# Editing an antibody interface against RusA

The target is the endodeoxyribonuclease RusA from Sphingomonadaceae.

Target sequence: MTPLSLPWPPKELNPNSTAPLRAKMSAKKSYRELCWGLSLSRKGSVPDGPLRLILTFCPPDRRARDDDNMLASFKHGRDGLALALGINDGRFRTSFTVGDVVPGGAVLVEVEPA

Starting antibody Fv, numbered sequentially along each chain: VH: EVKLHQSGAELVNPGASVKISCKAPGYTFTNFVIEWVKQRPGHGLEWIGEIYPGSGFTNYNEKFKDKATFTADTSSNTAYMQLSSLTSDDSAVYYCAKGNEGYWGQGTTVTVSS VL: DIELTQSPSSMYASLGERVTITCKASQDISNYLNWFQQKPGKSPKTLIYHANKLDDGVPSRFSGSGSGQDYSLIISSLEFEDMGIYYCLQDFFFTNTFGGGTKLELK

The two are predicted to dock like this:
């Protein structure tokens, strides 16, 4: 699969966010659908069998961030990605790293055989 | 305050195009989807589609994919819907909304002359 | 395509009466179901989101219930200002669909 660049998760999806529940739910739906739509171009290019999902979080600035919070913020984008590729949870092993700062941030995604 | 304001009523000829604006201040415009909805007299509400202003990604109801085109201008926090090749079936009130959170524009009446 | 079948299409009810409006989805929509009220000449107003959560400023006589494919809007004791048209909307992944609407009129 050709590597994919997904947008950085909205701040409302951070577990520490104090945004109203309606805004959090709206942001969750929006981010999931966005990542689904951006991932559709990769449908059918996924290897058979067990998969490794490799995430590189490229933050929008140099602020220190909690790794668990970055993963949690991305969860709904990951759900959209998986749906677009036709992949269920049983096929994924996920690993991640933190990459360089990128203006606006990004989450780089690679999928390879486990 | 989240407050969506739409452009004014339009009277247009068959076969022409119209562009409706939806100004959406009071929140992070790029983080939430803008929904577009049609209401013909006596026909209830129809979902036209949505735009994610930060990326420009669009998702259309199949019925409207050849009728409506969505754009957004993030410098002015404004979403747009263009309706093309207008017919009498396009005469309706059109709404924009911030996701499904209950922040709706006031509606724009489009009347296609016979 | 997810279809919503909203029932009834219209009804008459008396002040103080308990009113129930139903919305049936063609597939499981996992509580991604919203309820709106619309008065003549006005934009829709959200009442209930995510099947059973009351929107801010909505009177407590309104409630939502259901799961899977079957959902209901309940008005526990009808008041004069509750007249109007009610719509359900599903916003499950990648599609949105409105129900056909329910016109609620005073008996």
């Amino acid at each position: 699969m050709t590597p994919l660049s997904l947008p950085w998760p909205p701040k409302e999806l951070n577990p520490n966010s104090t945004a109203p529940l309606r805004a959090k739910m709206s942001a969750k739906k929006s981010y999931r659908e966005l990542c689904w739509g951006l991932s559709l171009s990769r449908k059918g290019s996924v290897p058979d069998g067990p998969l490794r999902l490799i995430l590189t979080f490229c933050p929008p600035d140099r602020r220190a961030r909690d790794d668990d919070n970055m993963l949690a913020s991305f969860k709904h984008g990951r759900d959209g990605l998986a749906l677009a590729l036709g992949i269920n949870d049983g096929r994924f092993r996920t690993s991640f790293t933190v990459g360089d700062v990128v203006p606006g941030g990004a989450v780089l995604v690679e999928v390879e055989p486990a | 305050e989240v407050k969506l304001h739409q452009s004014g009523a339009e009277l247009v000829n068959p076969g022409a195009s119209v562009k409706i604006s939806c100004k959406a201040p009071g929140y992070t415009f790029t983080n939430f989807v803008i929904e577009w909805v049609k209401q013909r007299p006596g026909h209830g509400l129809e979902w036209i589609g949505e735009i994610y202003p930060g990326s420009g990604f669009t998702n259309y109801n199949e019925k409207f994919k050849d009728k409506a085109t969505f754009t957004a201008d993030t410098s002015s926090n404004t979403a747009y819907m263009q309706l093309s090749s207008l017919t009498s079936d396009d005469s309706a009130v059109y709404y924009c909304a911030k996701g499904n959170e209950g922040y709706w524009g006031q509606g724009t009446t489009v009347t296609v002359s016979s | 395509d997810i279809e919503l079948t909203q029932s009834p299409s219209s009804m008459y009810a008396s002040l103080g009466e308990r009113v129930t409006i139903t919305c049936k989805a063609s597939q499981d929509i996992s509580n991604y179901l919203n309820w709106f009220q619309q008065k003549p000449g006005k934009s829709p107003k959200t009442l209930i989101y995510h099947a059973n959560k009351l929107d801010d400023g909505v009177p407590s006589r309104f409630s939502g219930s259901g799961s899977g494919q079957d959902y209901s809007l309940i008005i526990s004791s009808l008041e004069f200002e509750d007249m109007g048209i009610y719509y359900c909307l599903q916003d499950f992944f990648f599609t949105n669909t409105f129900g056909g609407g329910t016109k609620l009129e005073l008996k």

All structures and binding effects here are computed predictions, not measurements.

## The contacts around target E33 and R22

The first mutant combines heavy-chain Y52→N in CDR-H2 with light-chain F94→L in CDR-L3, and leaves predicted affinity about unchanged. Heavy-chain Y52 rests against target S30, E33 and L34 and hydrogen bonds to E33, whereas the shorter asparagine only grazes S30 and L34. Light-chain L94 loses target L83 but keeps the contacts with E33 and W36. New contacts may offset these losses, as heavy-chain V33 settles against target S30 and light-chain F92 gains a backbone hydrogen bond with target R32. The starting design remains the reference, the best design so far, on which each mutant is built.

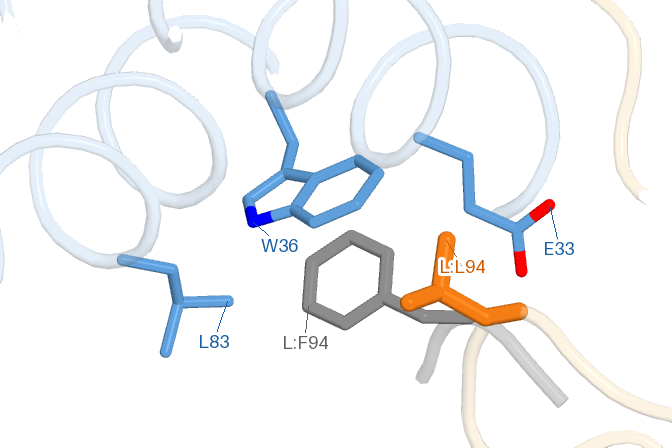
Light-chain F94→L beside target E33, W36 and L83, with the old side chain in gray, the new one in orange and target residues in blue. Only one of the repeated predictions is pictured each time, with dashes for its possible hydrogen bonds; the discussion ignores those that don't recur across predictions.

With the reference as the baseline, heavy-chain G102→L plus light-chain D55→A lowers predicted affinity. Light-chain D55, in CDR-L2, forms a salt bridge with target R22 that alanine cannot make. Heavy-chain G102, in CDR-H3, lies at the edge of the same arginine, where leucine may be too bulky. The mutant has no reliably modelled binding position, and either edit could be responsible.

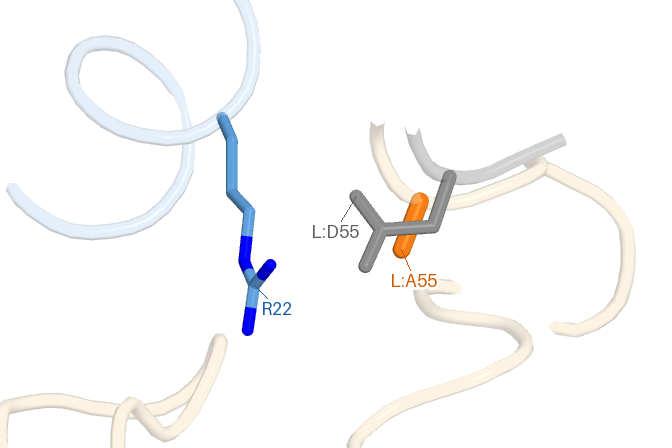
Light-chain D55→A beside target R22.

With heavy-chain F32→Y, predicted binding comes out weaker than for the reference. This CDR-H1 phenylalanine nestles against target E12, A23, S26 and A27. Tyrosine adds only a hydroxyl, which may lack room or a hydrogen-bond partner, though the mutant's structure is too uncertain to tell.

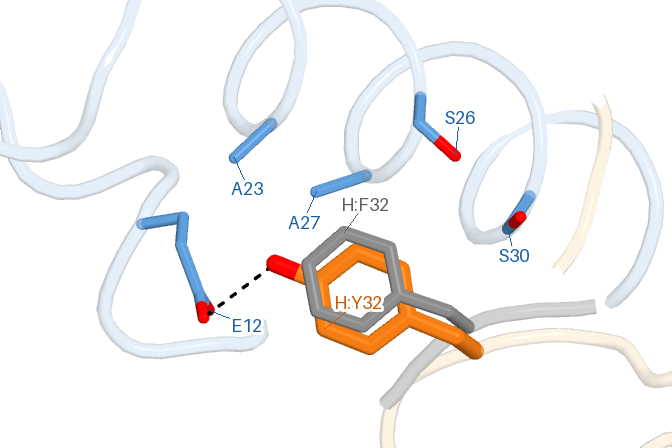
Heavy-chain F32→Y among target E12, A23, S26, A27 and S30.

Introducing light-chain Y49→H decreases the binder's computed affinity. Although it is a framework residue, this tyrosine lies against target L21, R22 and M25. A smaller, more polar ring probably covers those long side chains less well, but no dependable complex emerges to show it.

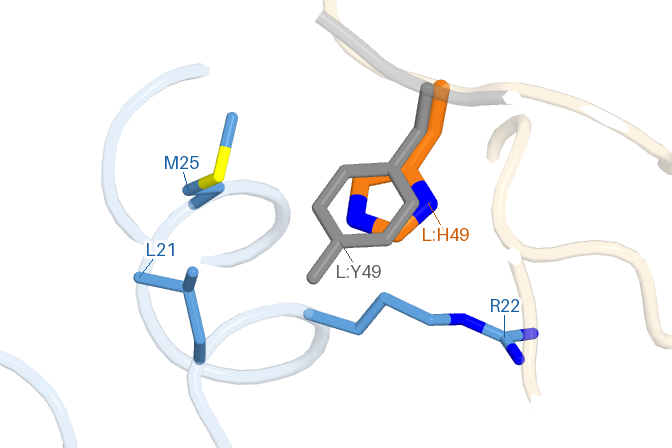
Light-chain Y49→H beside target L21, R22 and M25.

Against the reference, heavy-chain Y52→F with heavy-chain E101→T lowers expected affinity. Phenylalanine lacks the hydroxyl that bonds to target E33. In CDR-H3, threonine replaces a glutamate that touches target R22 and S26, with a hydrogen bond to S26 and a backbone bond with R22. The mutant cannot be placed with confidence, and the effects of the two edits cannot be separated.

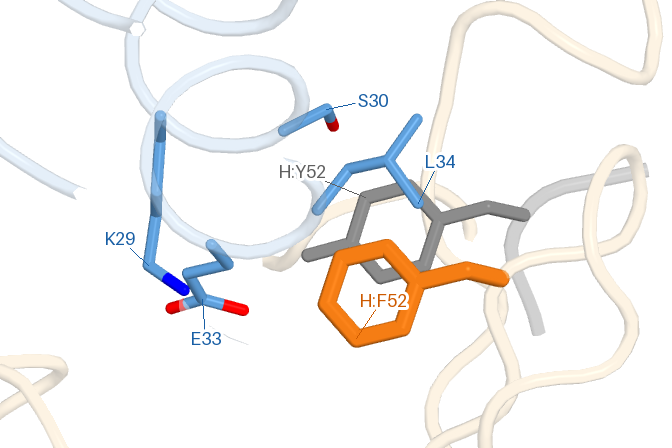
Heavy-chain Y52→F near target K29, S30, E33 and L34.

With heavy-chain Y52→G, modelled binding is weaker than for the reference. Glycine removes the whole side chain that met target S30, E33 and L34, and the resulting complex is uncertain. Since asparagine was tolerated in the first mutant, the ring itself may be dispensable. Glycine perhaps leaves too large a gap or makes the loop too flexible.

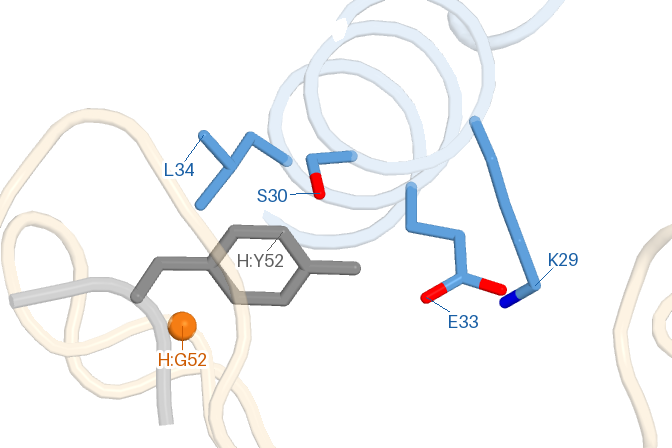
Heavy-chain Y52→G near target K29, S30, E33 and L34.

Introducing light-chain Y49→D and F94→Y together decreases predicted affinity. Aspartate puts a short, charged group where a ring covered target L21, R22 and M25, while tyrosine adds a hydroxyl near target E33, W36 and L83. No reliable structure distinguishes the two effects, although the earlier histidine mutant also suggests that losing light-chain Y49 is costly.

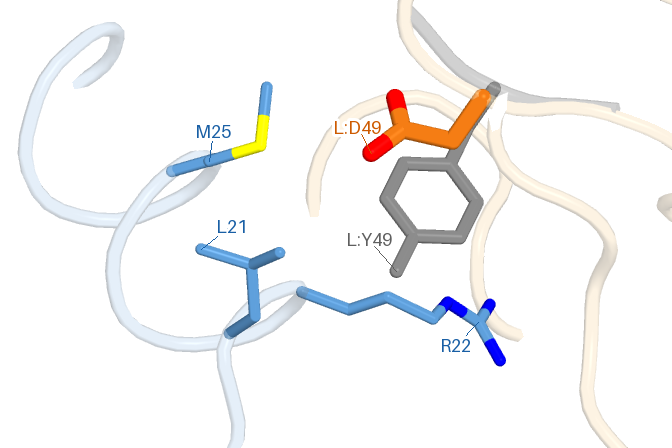
Light-chain Y49→D, laid onto the reference's pose, beside target L21, R22 and M25.

## The heavy-chain loops and their neighbors

Relative to the reference, heavy-chain T28→I keeps computed affinity near baseline. This CDR-H1 threonine only brushes target K11, and isoleucine finds no lasting partner. Elsewhere, light-chain K53 gains contact with target M25, while heavy-chain V33 loses its backbone bond with target S30 and heavy-chain E101 its packing against target R22. The edit is not kept.

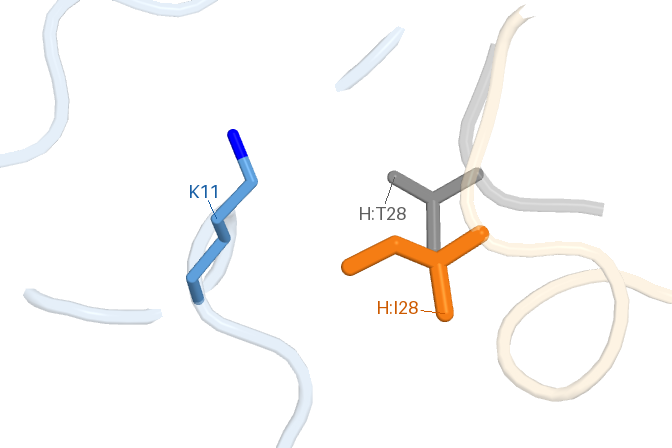
Heavy-chain T28→I beside target K11.

With heavy-chain F57→H and light-chain Y32→R, binding is predicted to be weaker than for the reference. Heavy-chain F57, in CDR-H2, lies over target G37, where the absence of a side chain may suit a flat, nonpolar ring. Light-chain Y32, in CDR-L1, sits just within reach of target R32, which could repel another arginine. Both explanations are tentative because the mutant has no well-defined placement.

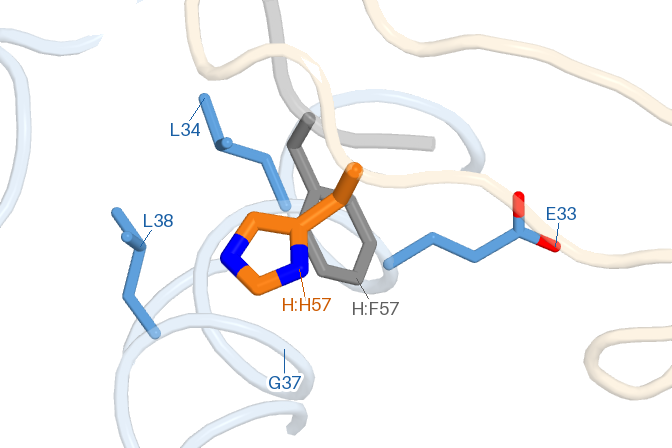
Heavy-chain F57→H near target E33, L34, G37 and L38.

Introducing heavy-chain E101→I decreases modelled affinity. Isoleucine cannot reproduce the glutamate's side-chain hydrogen bond to target S26, and no trustworthy complex is obtained. Like the threonine tried earlier, it is uncharged and branches close to the backbone, so either charge or loop shape could matter.

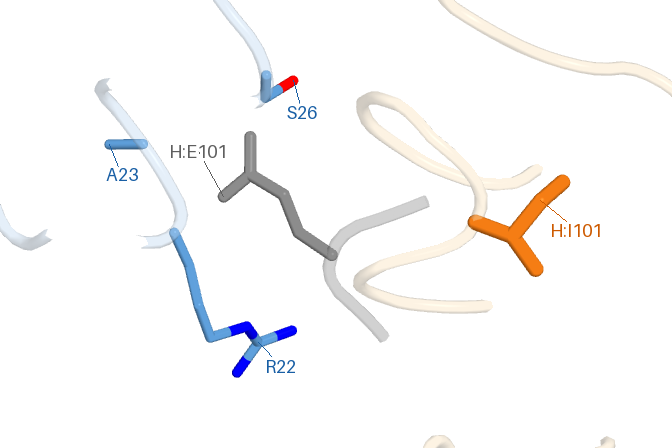
Heavy-chain E101→I, laid onto the reference's pose, beside target R22, A23 and S26.

Compared with the reference, heavy-chain N31→W lowers predicted affinity. This CDR-H1 asparagine touches target P10 and hydrogen bonds to target E12. Tryptophan may be too large to fit beside that loop, though the mutant's position on the target is unresolved.

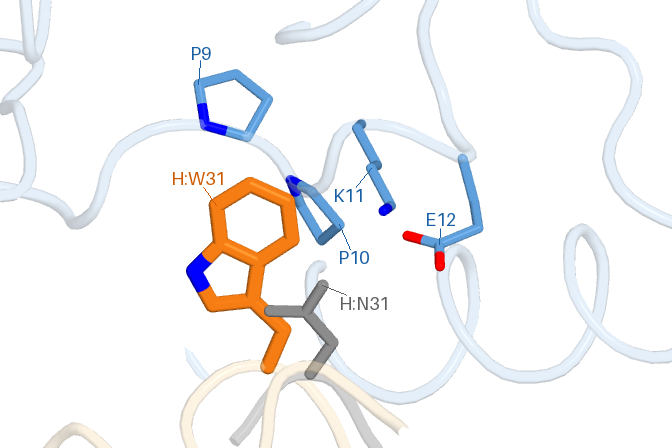
Heavy-chain N31→W beside target P9, P10, K11 and E12.

With heavy-chain N31→T, predicted binding comes out stronger than for the reference. Threonine gives up the contacts with target P10 and E12 and makes no steady ones of its own. Neighboring heavy-chain F32 also withdraws from target E12, S26 and A27. In exchange, heavy-chain N100 gains a backbone hydrogen bond with target R22, while target K29 gains packing from light-chain Y32 and a backbone bond with light-chain D91.

A small side chain here seems to let the antibody settle differently, and the lost bond to target E12 now looks an unlikely explanation for the tryptophan result. This mutant becomes the reference.

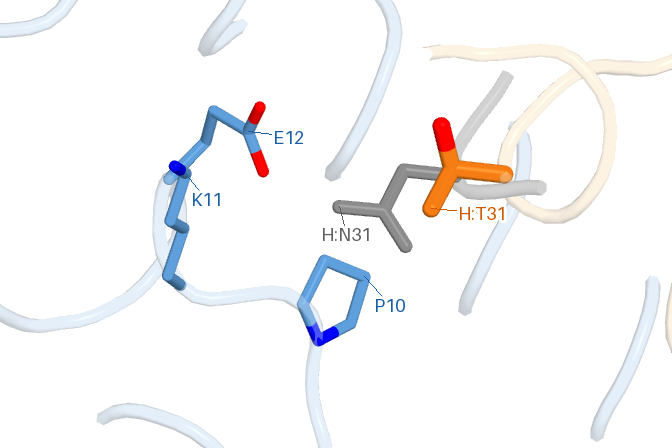
Heavy-chain N31→T beside target P10, K11 and E12.

Introducing heavy-chain F29→S and light-chain I29→V increases predicted affinity. Neither original residue, in CDR-H1 and CDR-L1 respectively, has a stable target contact. Afterward, the serine just reaches target P10 and the valine still has no partner. However, heavy-chain T31 now rests on target S30 and Y31, and heavy-chain N100 on target S26. Heavy-chain E101 loses its hydrogen bond to target S26, and light-chain D91 its backbone bond with target K29.

The benefit is probably indirect, with smaller side chains changing how the loops sit, and it cannot be assigned to either edit alone. Both are carried into the new reference.

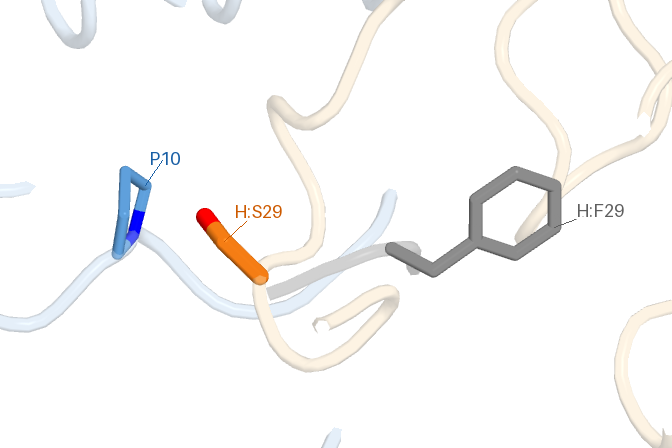
Heavy-chain F29→S beside target P10, with the earlier binder laid onto the mutant's pose.

## CDR-H3 and CDR-L3 along the target helix

With this reference as the baseline, light-chain F92→Y keeps expected affinity about level. The CDR-L3 phenylalanine only skims target R32, and tyrosine makes no persistent contact, so little appears to be lost or gained. The edit is set aside.

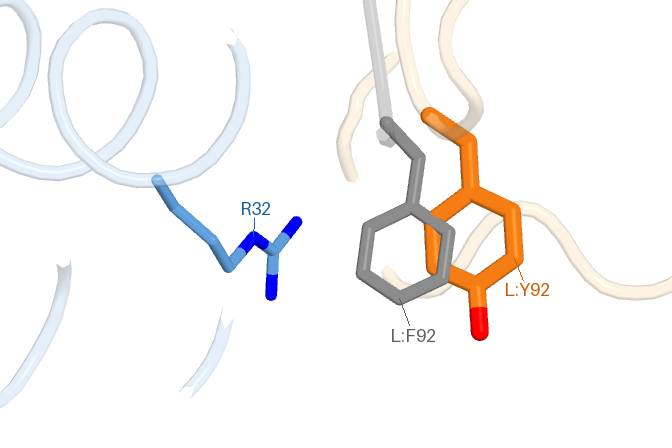
Light-chain F92→Y beside target R32.

With heavy-chain S55→V and N100→D, computed binding comes out about equal to the reference. In CDR-H2, valine leans on target L34, which serine hardly reached. In CDR-H3, aspartate retains the contacts with target R22 and S26, adds a hydrogen bond to S26 and touches target K29. Meanwhile, light-chain F93 leaves target R32 and L83, as light-chain F94 gains packing against target R32 and E33. New contacts do not guarantee a better prediction, and the reference stays as it is.

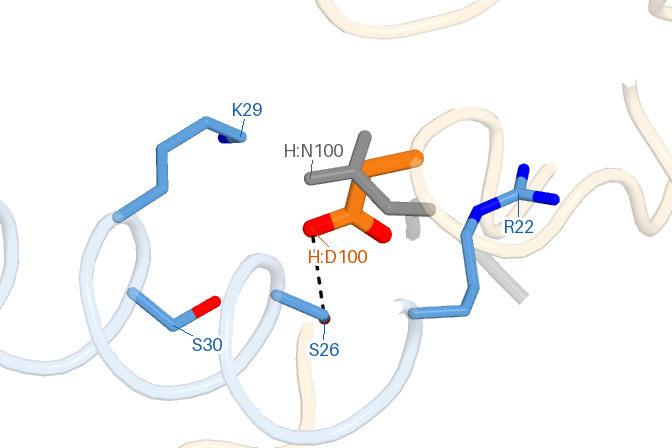
Heavy-chain N100→D among target R22, S26, K29 and S30.

Introducing heavy-chain E101→D leaves modelled affinity essentially unchanged. In the current reference, the glutamate has only a glancing contact with target R22, while aspartate hydrogen bonds to target S26. Light-chain F93 and F94 shift their contacts as in the previous mutant. The result fits a preference for an acidic residue here, although isoleucine and threonine were tried on an earlier reference. Glutamate is retained.

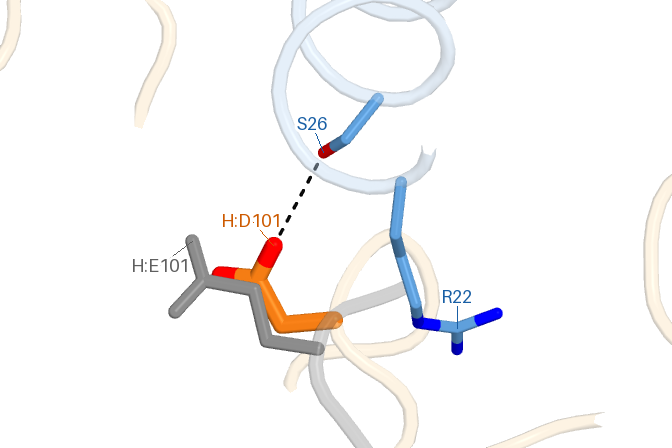
Heavy-chain E101→D beside target R22 and S26.

Against the reference, heavy-chain N100→D with light-chain N96→H raises predicted affinity. Aspartate keeps the backbone bond with target R22 and trades packing against target S26 for a hydrogen bond. In CDR-L3, asparagine only grazed target K29, whereas histidine hydrogen bonds to target E33. Light-chain D91 also gains a salt bridge with target K29, and heavy-chain E101 a backbone bond with target R22. Heavy-chain F57 exchanges target W36 for L38, and light-chain F93 loses target R32 and L83.

Because the same aspartate brought no net gain alongside heavy-chain S55→V, the histidine plausibly contributes. It is never tried alone, however, so the credit belongs to the pair, and both edits are kept.

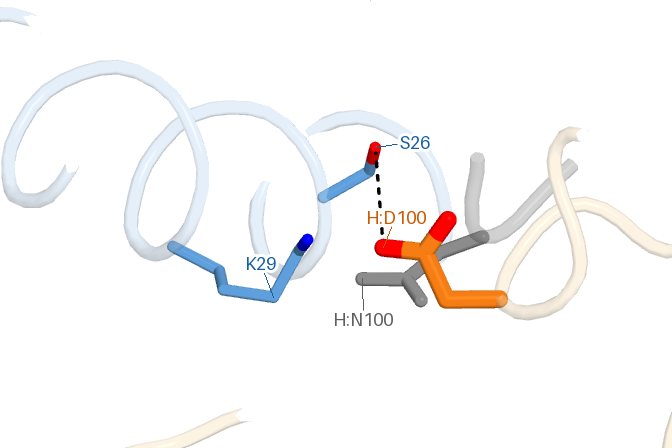
Heavy-chain N100→D beside target S26 and K29.

## The interface as a whole

This last mutant is the best design overall, with predicted binding far stronger than at the start. It carries heavy-chain F29→S, N31→T and N100→D, together with light-chain I29→V and N96→H.

Final sequence: VH: EVKLHQSGAELVNPGASVKISCKAPGYTSTTFVIEWVKQRPGHGLEWIGEIYPGSGFTNYNEKFKDKATFTADTSSNTAYMQLSSLTSDDSAVYYCAKGDEGYWGQGTTVTVSS VL: DIELTQSPSSMYASLGERVTITCKASQDVSNYLNWFQQKPGKSPKTLIYHANKLDDGVPSRFSGSGSGQDYSLIISSLEFEDMGIYYCLQDFFFTHTFGGGTKLELK

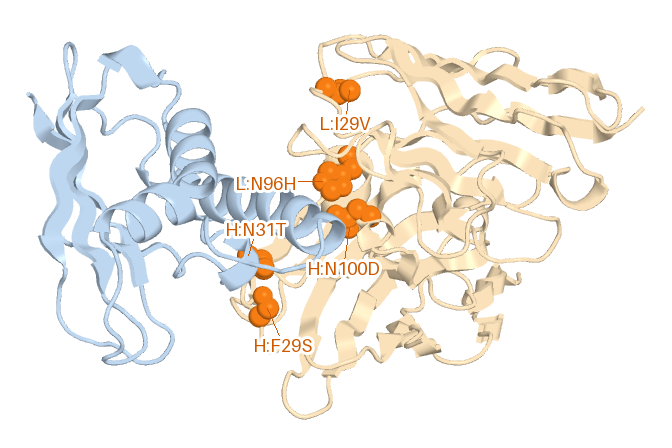
The whole final complex, with the target in pale blue, the binder in pale orange and the side chains that differ from the start as orange spheres.

The final interface is modelled with confidence, and the predictions favor matching polar partners along the target's helical face. Light-chain D55 and D91 form salt bridges with target R22 and K29 respectively, the acidic heavy-chain D100 and E101 hydrogen bond to target S26, and heavy-chain Y52 and light-chain H96 bond to target E33. The match is imperfect: heavy-chain E50 lies near target E33 and heavy-chain K98 near target K29, and no mutant tests relieving these like charges.

Around the polar contacts, the favored design uses broad, largely nonpolar side chains. Light-chain Y49 lies against target R22, light-chain Y32 against target K29, and heavy-chain F57 over target L34, G37 and L38. Light-chain F94, where leucine also appears tolerable, covers target E33, W36, G37 and L40. Near target P10, the predictions favor small residues: threonine at heavy-chain 31, and serine at heavy-chain 29 when paired with light-chain V29.

The predictions argue against tryptophan at heavy-chain 31, an added hydroxyl at heavy-chain 32, glycine at heavy-chain 52, a branched nonpolar residue at heavy-chain 101 and a smaller polar residue at light-chain 49. On the less direct evidence of paired edits, they also favor preserving the acid at light-chain 55 and the original rings at heavy-chain 57 and light-chain 32.